The starting design is a 66-residue minibinder directed at a NUDIX hydrolase from Eubacteriales.

Target: MLEKTFGQKEPSKKYTERVGAYGVGFDKNGKIPVAMTHLYNGKEGYFLLGGGIENDETHSRCIERECLEEAGLKVMPLNFVCKGDYFHFIEQTNTFFHGIGYFYYMEIDKVIANPTEPDHHLVWLTMDEVKEKLFLPHQIWAVEEIYKAFVKKALS

Starting binder: SNGFKFDGFSKEDLVQIYEGFSKQVSDKKLAELFEKFLKDGSPESREAFLEVFEKDFSKFMRKYFR

Folding the sequences together gives this model.
């Protein structure tokens, strides 16, 4: 299983943990659908479509649900590709946070609705824009791995 | 599962997290529950505080950390 850890875990600290499932897909031009929202400081933040697993749903159901909620986007999760962990400290709440992501290649069908999640906007990023704009380092890494496996090989 | 849980956090840890959170979000009900938790320290006051705090904390964190 391909996996990678980002940030440094402090051994003596208690971490709040969140397990999520996320999808990476590409349109005909190789652009990646992501959610844009506003961060605490009012700046734009860009995140993969996906989120915390709820109610014992599978990873595929989680990704499908979150894509509808965040983007109004119908998708088909296919391949599990990699797992990424991110350890960081959130100064605003004095919280040691551990984000765990399971990342899937997904096919994109079409937009079928408006997003229902507040302050979430579907945005299509190029690979360069992902590297520049995506907020979380383990999510950037996951996009790069999935791009290499499913897009770059096909183009070369 | 789908929210933040503070099971297993010490009172000291919860105080530090709440003090940071309260600077970000003002909530009179939560502040009253926190004050009772500090004074009483009983399992009942802890649970009453955490029931509200976990929801508010999870909502705040969902906005900024997905």
């Amino acid at each position: 299983m391909l996996e990678k850890t980002f940030g440094q875990k402090e051994p003596s600290k208690k971490y709040t943990e969140r397990v999520g499932a996320y999808g990476v897909g590409f349109d005909k031009n190789g652009k990646i659908p992501v959610a844009m929202t506003h961060l605490y400081n009012g700046k734009e933040g860009y995140f993969l479509l996906g989120g915390g697993i709820e109610n014992d749903e599978t990873h595929s159901r989680c990704i499908e649900r979150e894509c509808l909620e965040e983007a109004g986007l119908k998708v088909m999760p296919l391949n599990f590709v990699c797992k990424g962990d991110y350890f960081h400290f959130i100064e605003q709440t004095n919280t040691f946070f551990h984000g765990i992501g399971y990342f899937y290649y997904m096919e994109i069908d079409k937009v079928i609705a408006n997003p229902t999640e507040p302050d979430h906007h579907l945005v299509w990023l190029t690979m360069d824009e992902v590297k520049e704009k995506l907020f979380l380092p383990h999510q950037i890494w996951a996009v790069e791995e999935i791009y290499k496996a499913f897009v770059k090989k096909a183009l070369s | 599962s789908n929210g933040f849980k503070f099971d297993g956090f010490s009172k000291e840890d919860l105080v530090q997290i709440y003090e940071g959170f309260s600077k970000q979000v003002s909530d009179k009900k939560l502040a009253e529950l926190f004050e009772k938790f500090l004074k009483d320290g009983s399992p009942e006051s802890r649970e009453a505080f955490l029931e509200v705090f976990e929801k508010d904390f999870s909502k705040f964190m969902r906005k900024y950390f997905r």

The binder's opening loop lays F4, F6 and F9 against target T16, while helix 1 hydrogen-bonds to target Q92 and N94. Helix 3 sets F57, F60, M61, Y64 and F65 against a surface that includes target Y40, I90, T93 and T95, and the terminal R66 forms a salt bridge with target E70.

Every structure and outcome here comes from computer prediction, with nothing measured in a lab. Each candidate is compared with the parent sequence, the best design up to that point.

## Candidate 1: positions 2, 16, 21

What follows from swapping N to V at position 2, Q to M at 16 and F to T at 21?

Result: The modelled interface improves, and this becomes the parent sequence. Binder M16 keeps the backbone hydrogen bond to target N94 and adds packing there. V2 loosens contact with target I53 and E54, and position 21 stays peripheral. Farther away, binder F65 gains target F97 and L136. Added nonpolar contact may explain the gain, though no swap is isolated.

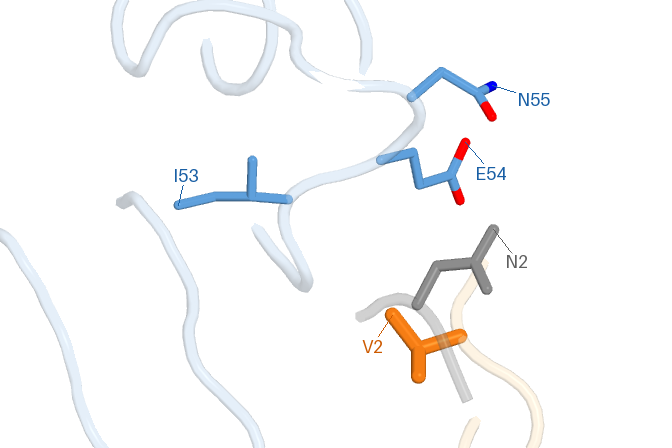
N to V at position 2 beside target I53, E54 and N55, with the old side chain gray, the new one orange and target residues blue. Throughout, dashed lines are the polar contacts of just the one model drawn; a bond that most other predictions lack is treated as absent in the text.

## Candidate 2: positions 9, 57, 65

How do F to Y at position 9, F to E at 57 and F to T at 65 fare?

Result: They are predicted to weaken binding greatly, leaving no reliable placement. In the parent, F9 rests on target K14 and T16, F57 on T93 and T95, and F65 on H88, I90, F97 and L136. More polar replacements probably suit these packing roles poorly.

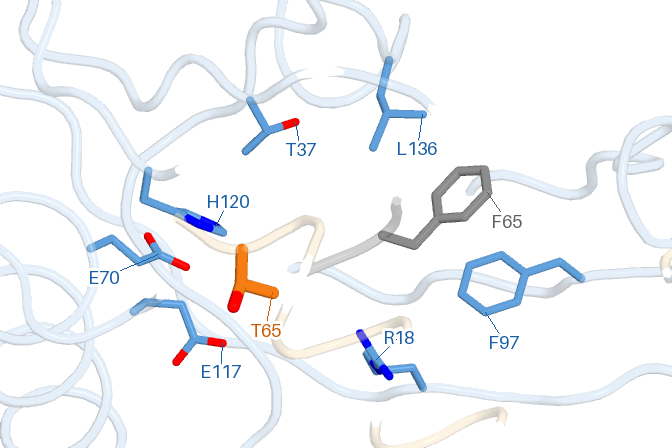
F to T at position 65, overlaid on the earlier pose, near target R18, F97 and L136.

## Candidate 3: positions 16, 20, 24

What about M to A at position 16, G to A at 20 and Q to F at 24?

Result: Predicted binding is essentially unchanged, so the parent stays. Binder A20's methyl group packs against target T93 and N94. However, A16 loses the hydrogen bond to target N94, and F24 the one to Q92. Gains and losses may cancel.

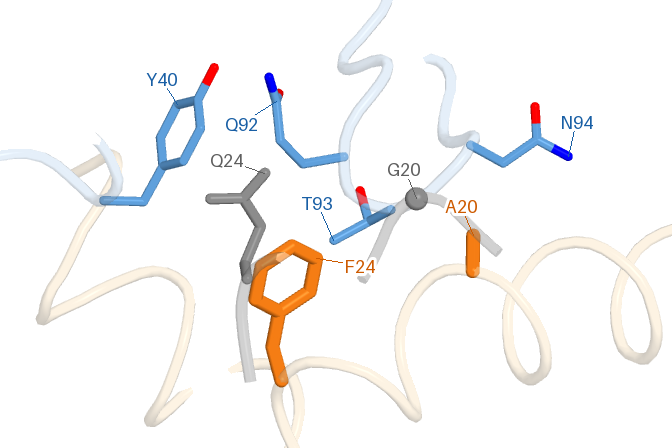
G to A at position 20 and Q to F at 24, near target Y40, Q92, T93 and N94.

## Candidate 4: positions 6, 17, 66

What comes of F to Y at position 6, I to L at 17 and R to K at 66?

Result: This is expected to be a weaker binder, and its placement is uncertain. The parent's F6 and I17 only graze the target, whereas R66 pairs with target glutamates including E70 and E117. Lysine keeps the charge but may not reproduce arginine's geometry.

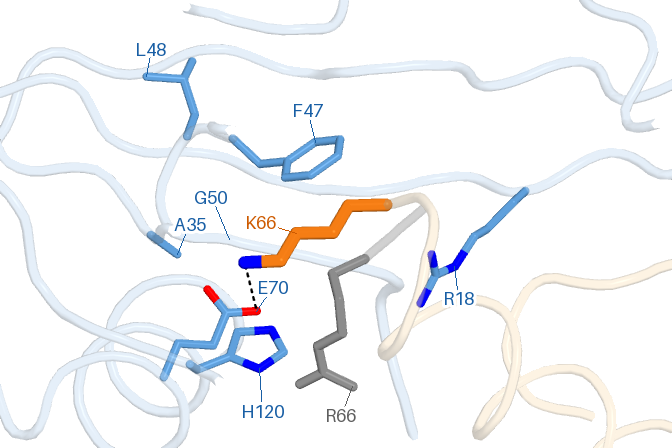
R to K at position 66, near target R18, E70 and H120.

## Candidate 5: positions 24, 61, 65

How does the binder respond to Q to E at position 24, M to V at 61 and F to Y at 65?

Result: The modelled interface deteriorates sharply, and no clear pose emerges. Binder M61 and F65 had shared target I90 and F97. Valine may fall short of that greasy patch, and tyrosine may bury a hydroxyl. E24 also adds charge where glutamine bonded to target Q92's backbone.

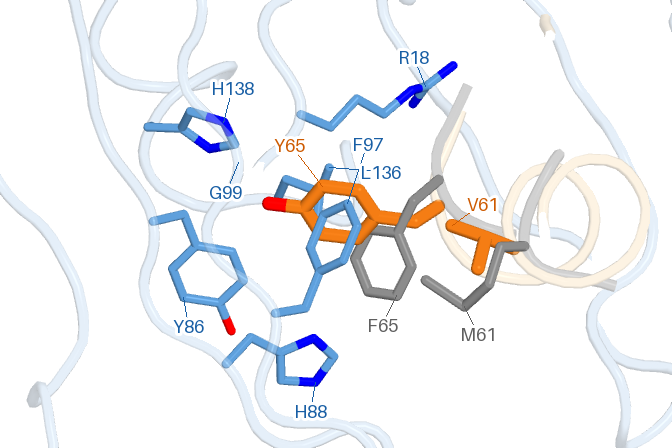
F to Y at position 65 and M to V at 61, near target H88, F97 and L136.

## Candidate 6: positions 6, 16, 66

What happens with F to I at position 6, M to Y at 16 and R to W at 66?

Result: Binding is predicted to weaken, with no dependable pose. Tryptophan cannot make binder R66's salt bridges, and tyrosine may fit target N94 less well than flexible methionine. Binder F6 had little contact to lose.

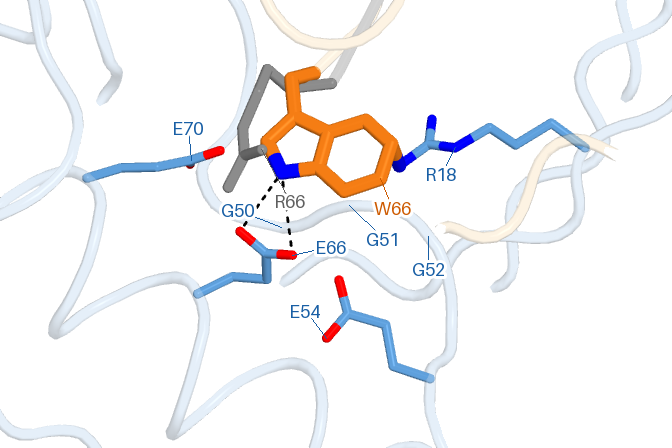
R to W at position 66, near target R18, E66 and E70.

## Candidate 7: positions 4, 8, 9

Where do F to Y at position 4, G to P at 8 and F to I at 9 lead?

Result: A much weaker binder is expected, without a settled position. The parent's F4 lies against target T16, R18 and F97, and F9 against K14 and T16. Altering both rings while stiffening the loop with proline may unseat it.

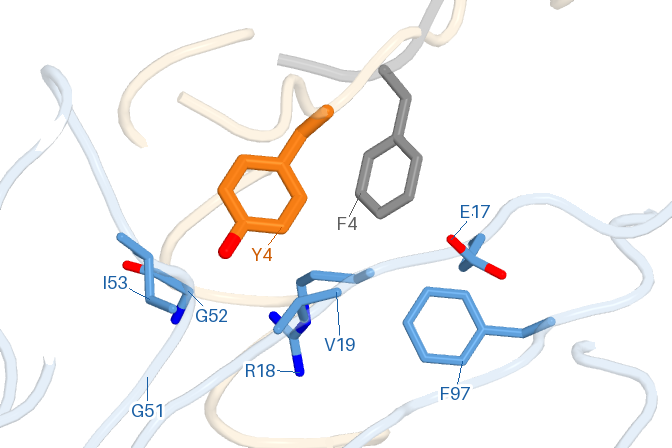
F to Y at position 4, near target E17, R18 and F97.

## Candidate 8: positions 19, 24, 65

What is the effect of E to K at position 19, Q to F at 24 and F to L at 65?

Result: The modelled interface deteriorates, and the pose is unresolved. Binder E19 had no stable target contact, and F24 appeared in a neutral candidate. Suspicion falls tentatively on leucine's fit against target I90 and F97.

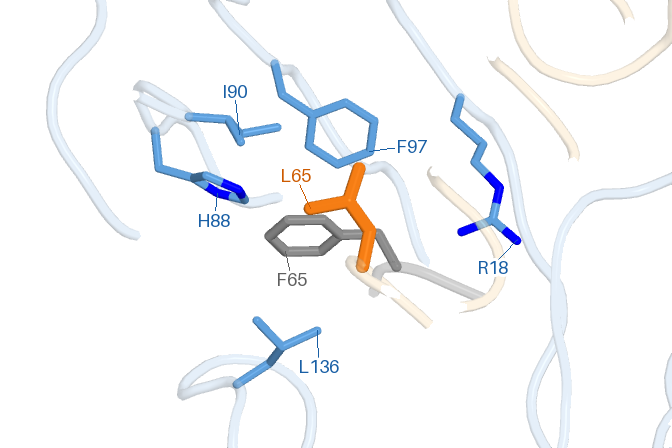
F to L at position 65, near target I90, F97 and L136.

## Candidate 9: positions 1, 20, 57

How do S to N at position 1, G to A at 20 and F to Y at 57 turn out?

Result: Predicted binding weakens greatly, and the binder cannot be placed reliably. A20 was tolerated earlier, and binder S1 bonded to target E54 through backbone atoms that asparagine shares. The new hydroxyl at 57, beside target T93 and T95, seems the likelier problem.

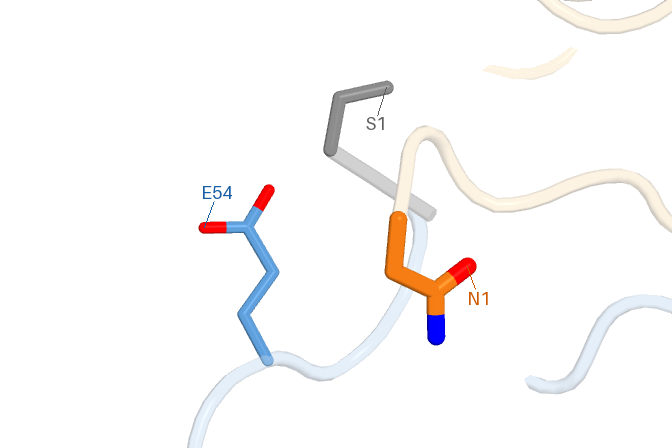
S to N at position 1, overlaid on the earlier pose, beside target E54.

## Candidate 10: positions 20, 24, 57

What do G to F at position 20, Q to K at 24 and F to I at 57 bring?

Result: This is expected to be a far weaker binder, with no trustworthy pose. A ring at 20 may crowd target Q92 to N94, lysine may disturb the bond to Q92, and isoleucine removes the flat face covering T93 and T95.

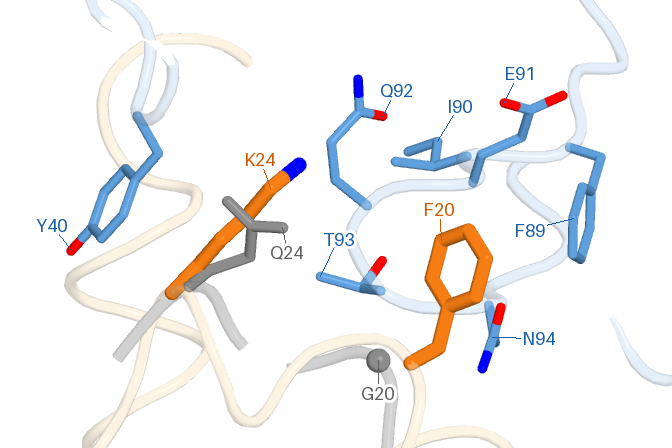
G to F at position 20 and Q to K at 24, overlaid on the earlier pose, near target Q92, T93 and N94.

## Candidate 11: positions 8, 57, 63

What about G to S at position 8, F to N at 57 and K to S at 63?

Result: The modelled interface deteriorates severely, leaving the pose in doubt. Binder G8 and K63 merely brushed the target, so replacing F57's ring with a small polar amide is the most plausible cause.

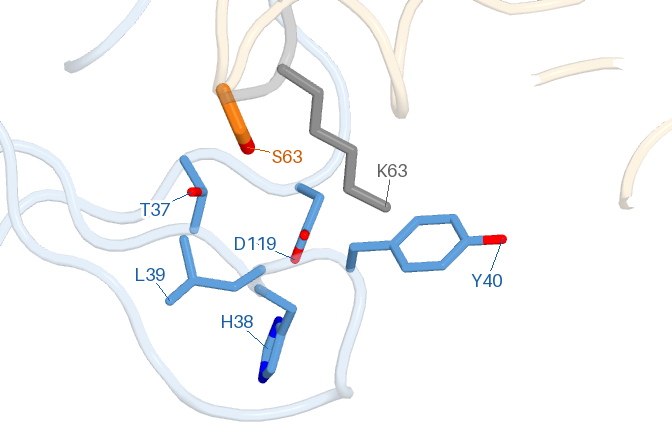
K to S at position 63, near target T37, H38 and L39.

## Candidate 12: positions 16, 19, 66

How do M to E at position 16, E to Q at 19 and R to L at 66 perform?

Result: They are predicted to weaken binding substantially, and no firm placement is found. Glutamate puts charge where methionine packed on target N94, while leucine gives up the salt bridges to target glutamates. Either could contribute.

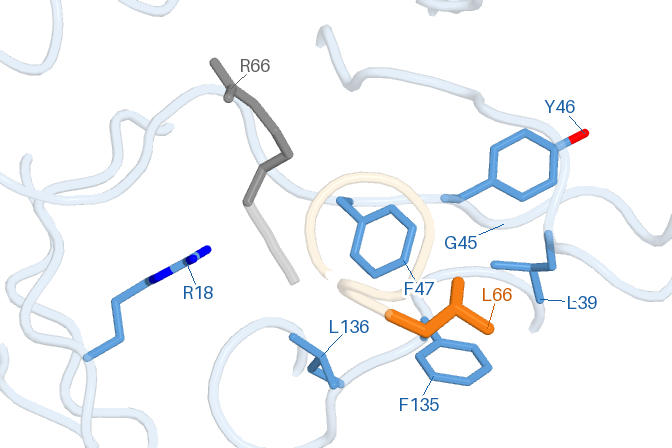
R to L at position 66, overlaid on the earlier pose, near target L39, F47 and F135.

## Candidate 13: positions 9, 20, 65

What follows from F to Y at position 9, G to Q at 20 and F to W at 65?

Result: Expected binding is much weaker, with no convincing pose. All three side chains grow, possibly crowding target K14 and T16, the Q92 to N94 stretch, and the patch around F97, respectively.

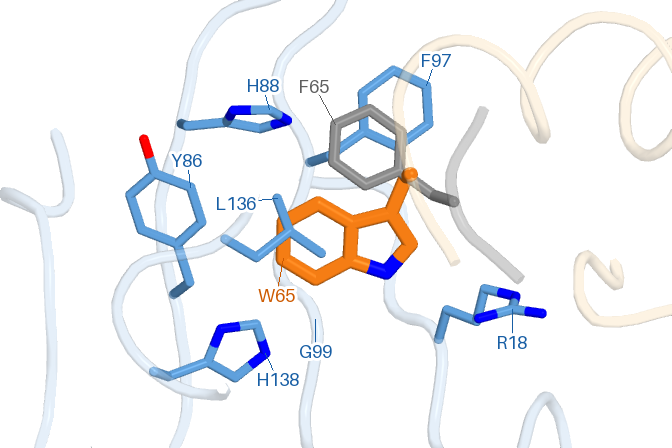
F to W at position 65, near target H88, F97 and L136.

## Candidate 14: positions 64, 65, 66

What comes of Y to L at position 64, F to I at 65 and R to G at 66?

Result: The modelled interface improves greatly, making this the parent sequence. Binder L64 contacts target Y40 and Q92, where tyrosine met I90 and F135. I65 keeps the backbone bond to target R18 and packs on R18 and F97. G66 drops the salt bridges and also bonds to R18, while binder K63 gains a backbone-to-backbone bond with target Y40.

A slimmer tail may let the backbone seat better, though the swaps share the credit. R66's salt bridges prove dispensable here, so their loss may not explain the earlier declines.

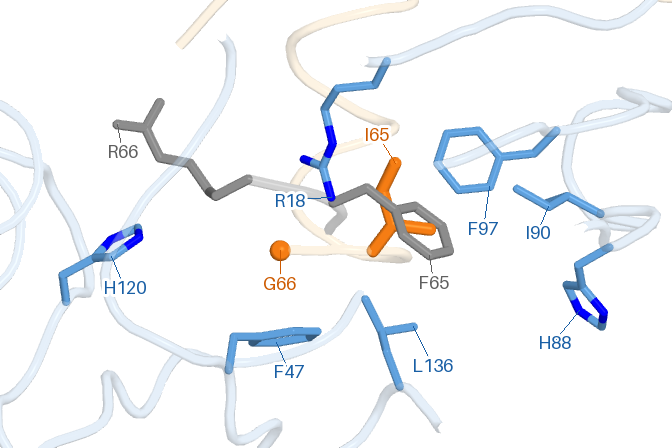
R to G at position 66 and F to I at 65, near target R18, I90 and F97.

## Candidate 15: positions 16, 20, 63

What happens with M to G at position 16, G to A at 20 and K to L at 63?

Result: The swaps are predicted to strengthen binding and enter the parent sequence. Binder G16 gives up its bond to target N94, but A20 packs on T93 and N94. L63 retains the bond to target Y40 while losing contact with L39. Binder I17, F60 and M61 gain target T95, Q92 and F97, respectively. Closer packing may outweigh the lost bonds, including binder Q24's to target Q92.

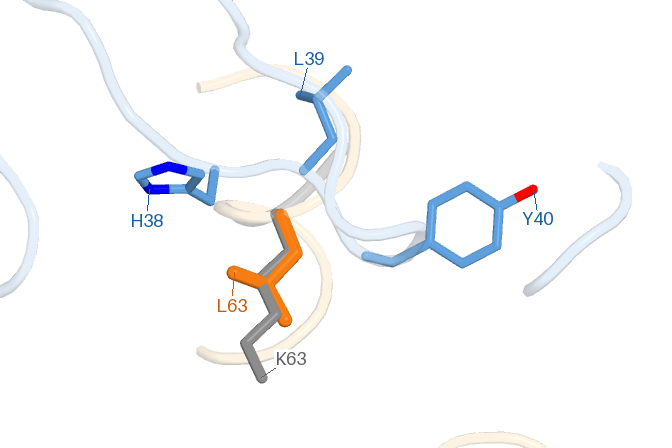
K to L at position 63, near target H38, L39 and Y40.

## Candidate 16: positions 2, 17, 57

How do V to I at position 2, I to A at 17 and F to H at 57 fare?

Result: A far weaker binder is expected, its pose undetermined. Binder I17 and F57 both covered target T95, which short alanine and polar histidine probably do less well. Position 2 also grows beside target G52.

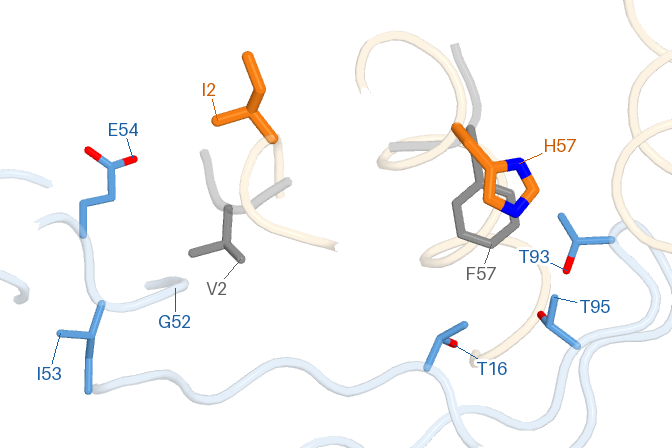
V to I at position 2 and F to H at 57, overlaid on the earlier pose, near target G52, T93 and T95.

## Candidate 17: positions 9, 61, 62

What do F to N at position 9, M to L at 61 and R to D at 62 bring?

Result: The modelled interface deteriorates sharply, with no secure placement. Aspartate likely repels target E117, the former partner of binder R62. The other swaps may disturb packing on target K14, I90 and F97.

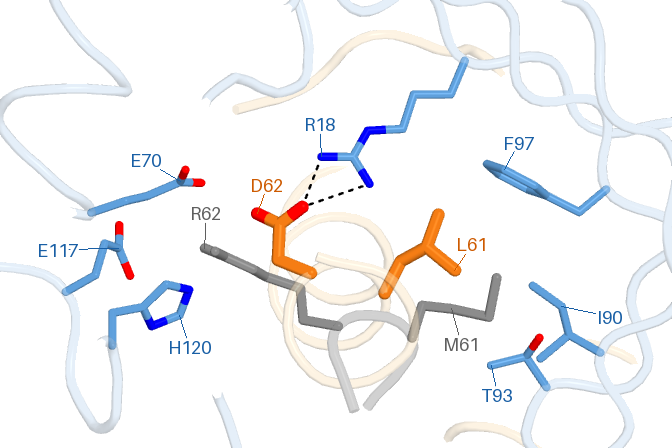
M to L at position 61 and R to D at 62, near target I90, F97 and E117.

## What this target favors

The best design is candidate 15, which carries forward the swaps of candidates 1 and 14, with glycine superseding methionine at 16. Its modelled interface is confident and far better than the starting one.

Final binder: SVGFKFDGFSKEDLVGIYEATSKQVSDKKLAELFEKFLKDGSPESREAFLEVFEKDFSKFMRLLIG

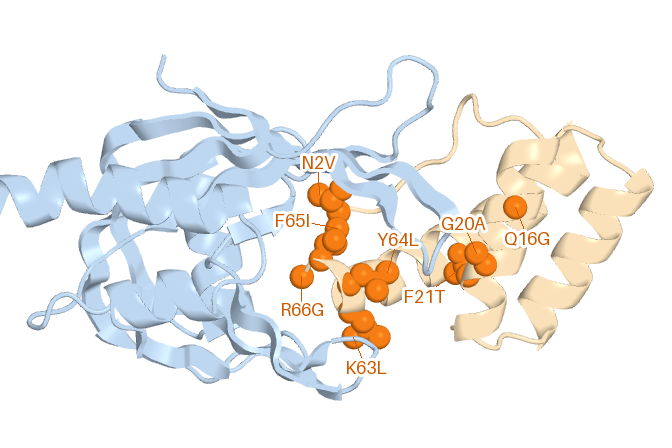
The final complex, with the target pale blue, the binder pale orange and side chains that differ from the start as orange spheres.

The predictions favor nonpolar coverage of target I90, T93, T95 and F97, supplied by binder F57, F60, M61 and I17, with a small alanine at 20. In the opening loop, they favor keeping F4, F6 and F9 along target K14 to R18. At the tail, they favor aliphatic L63, L64 and I65 followed by G66, with backbone bonds to target Y40 and R18, and a positive R62 facing target E117.

They argue against replacing F9, F57 or M61, adding bulk at 20 or 65, and placing an acid at 62. Because swaps always come in groups, each single-position preference remains an inference.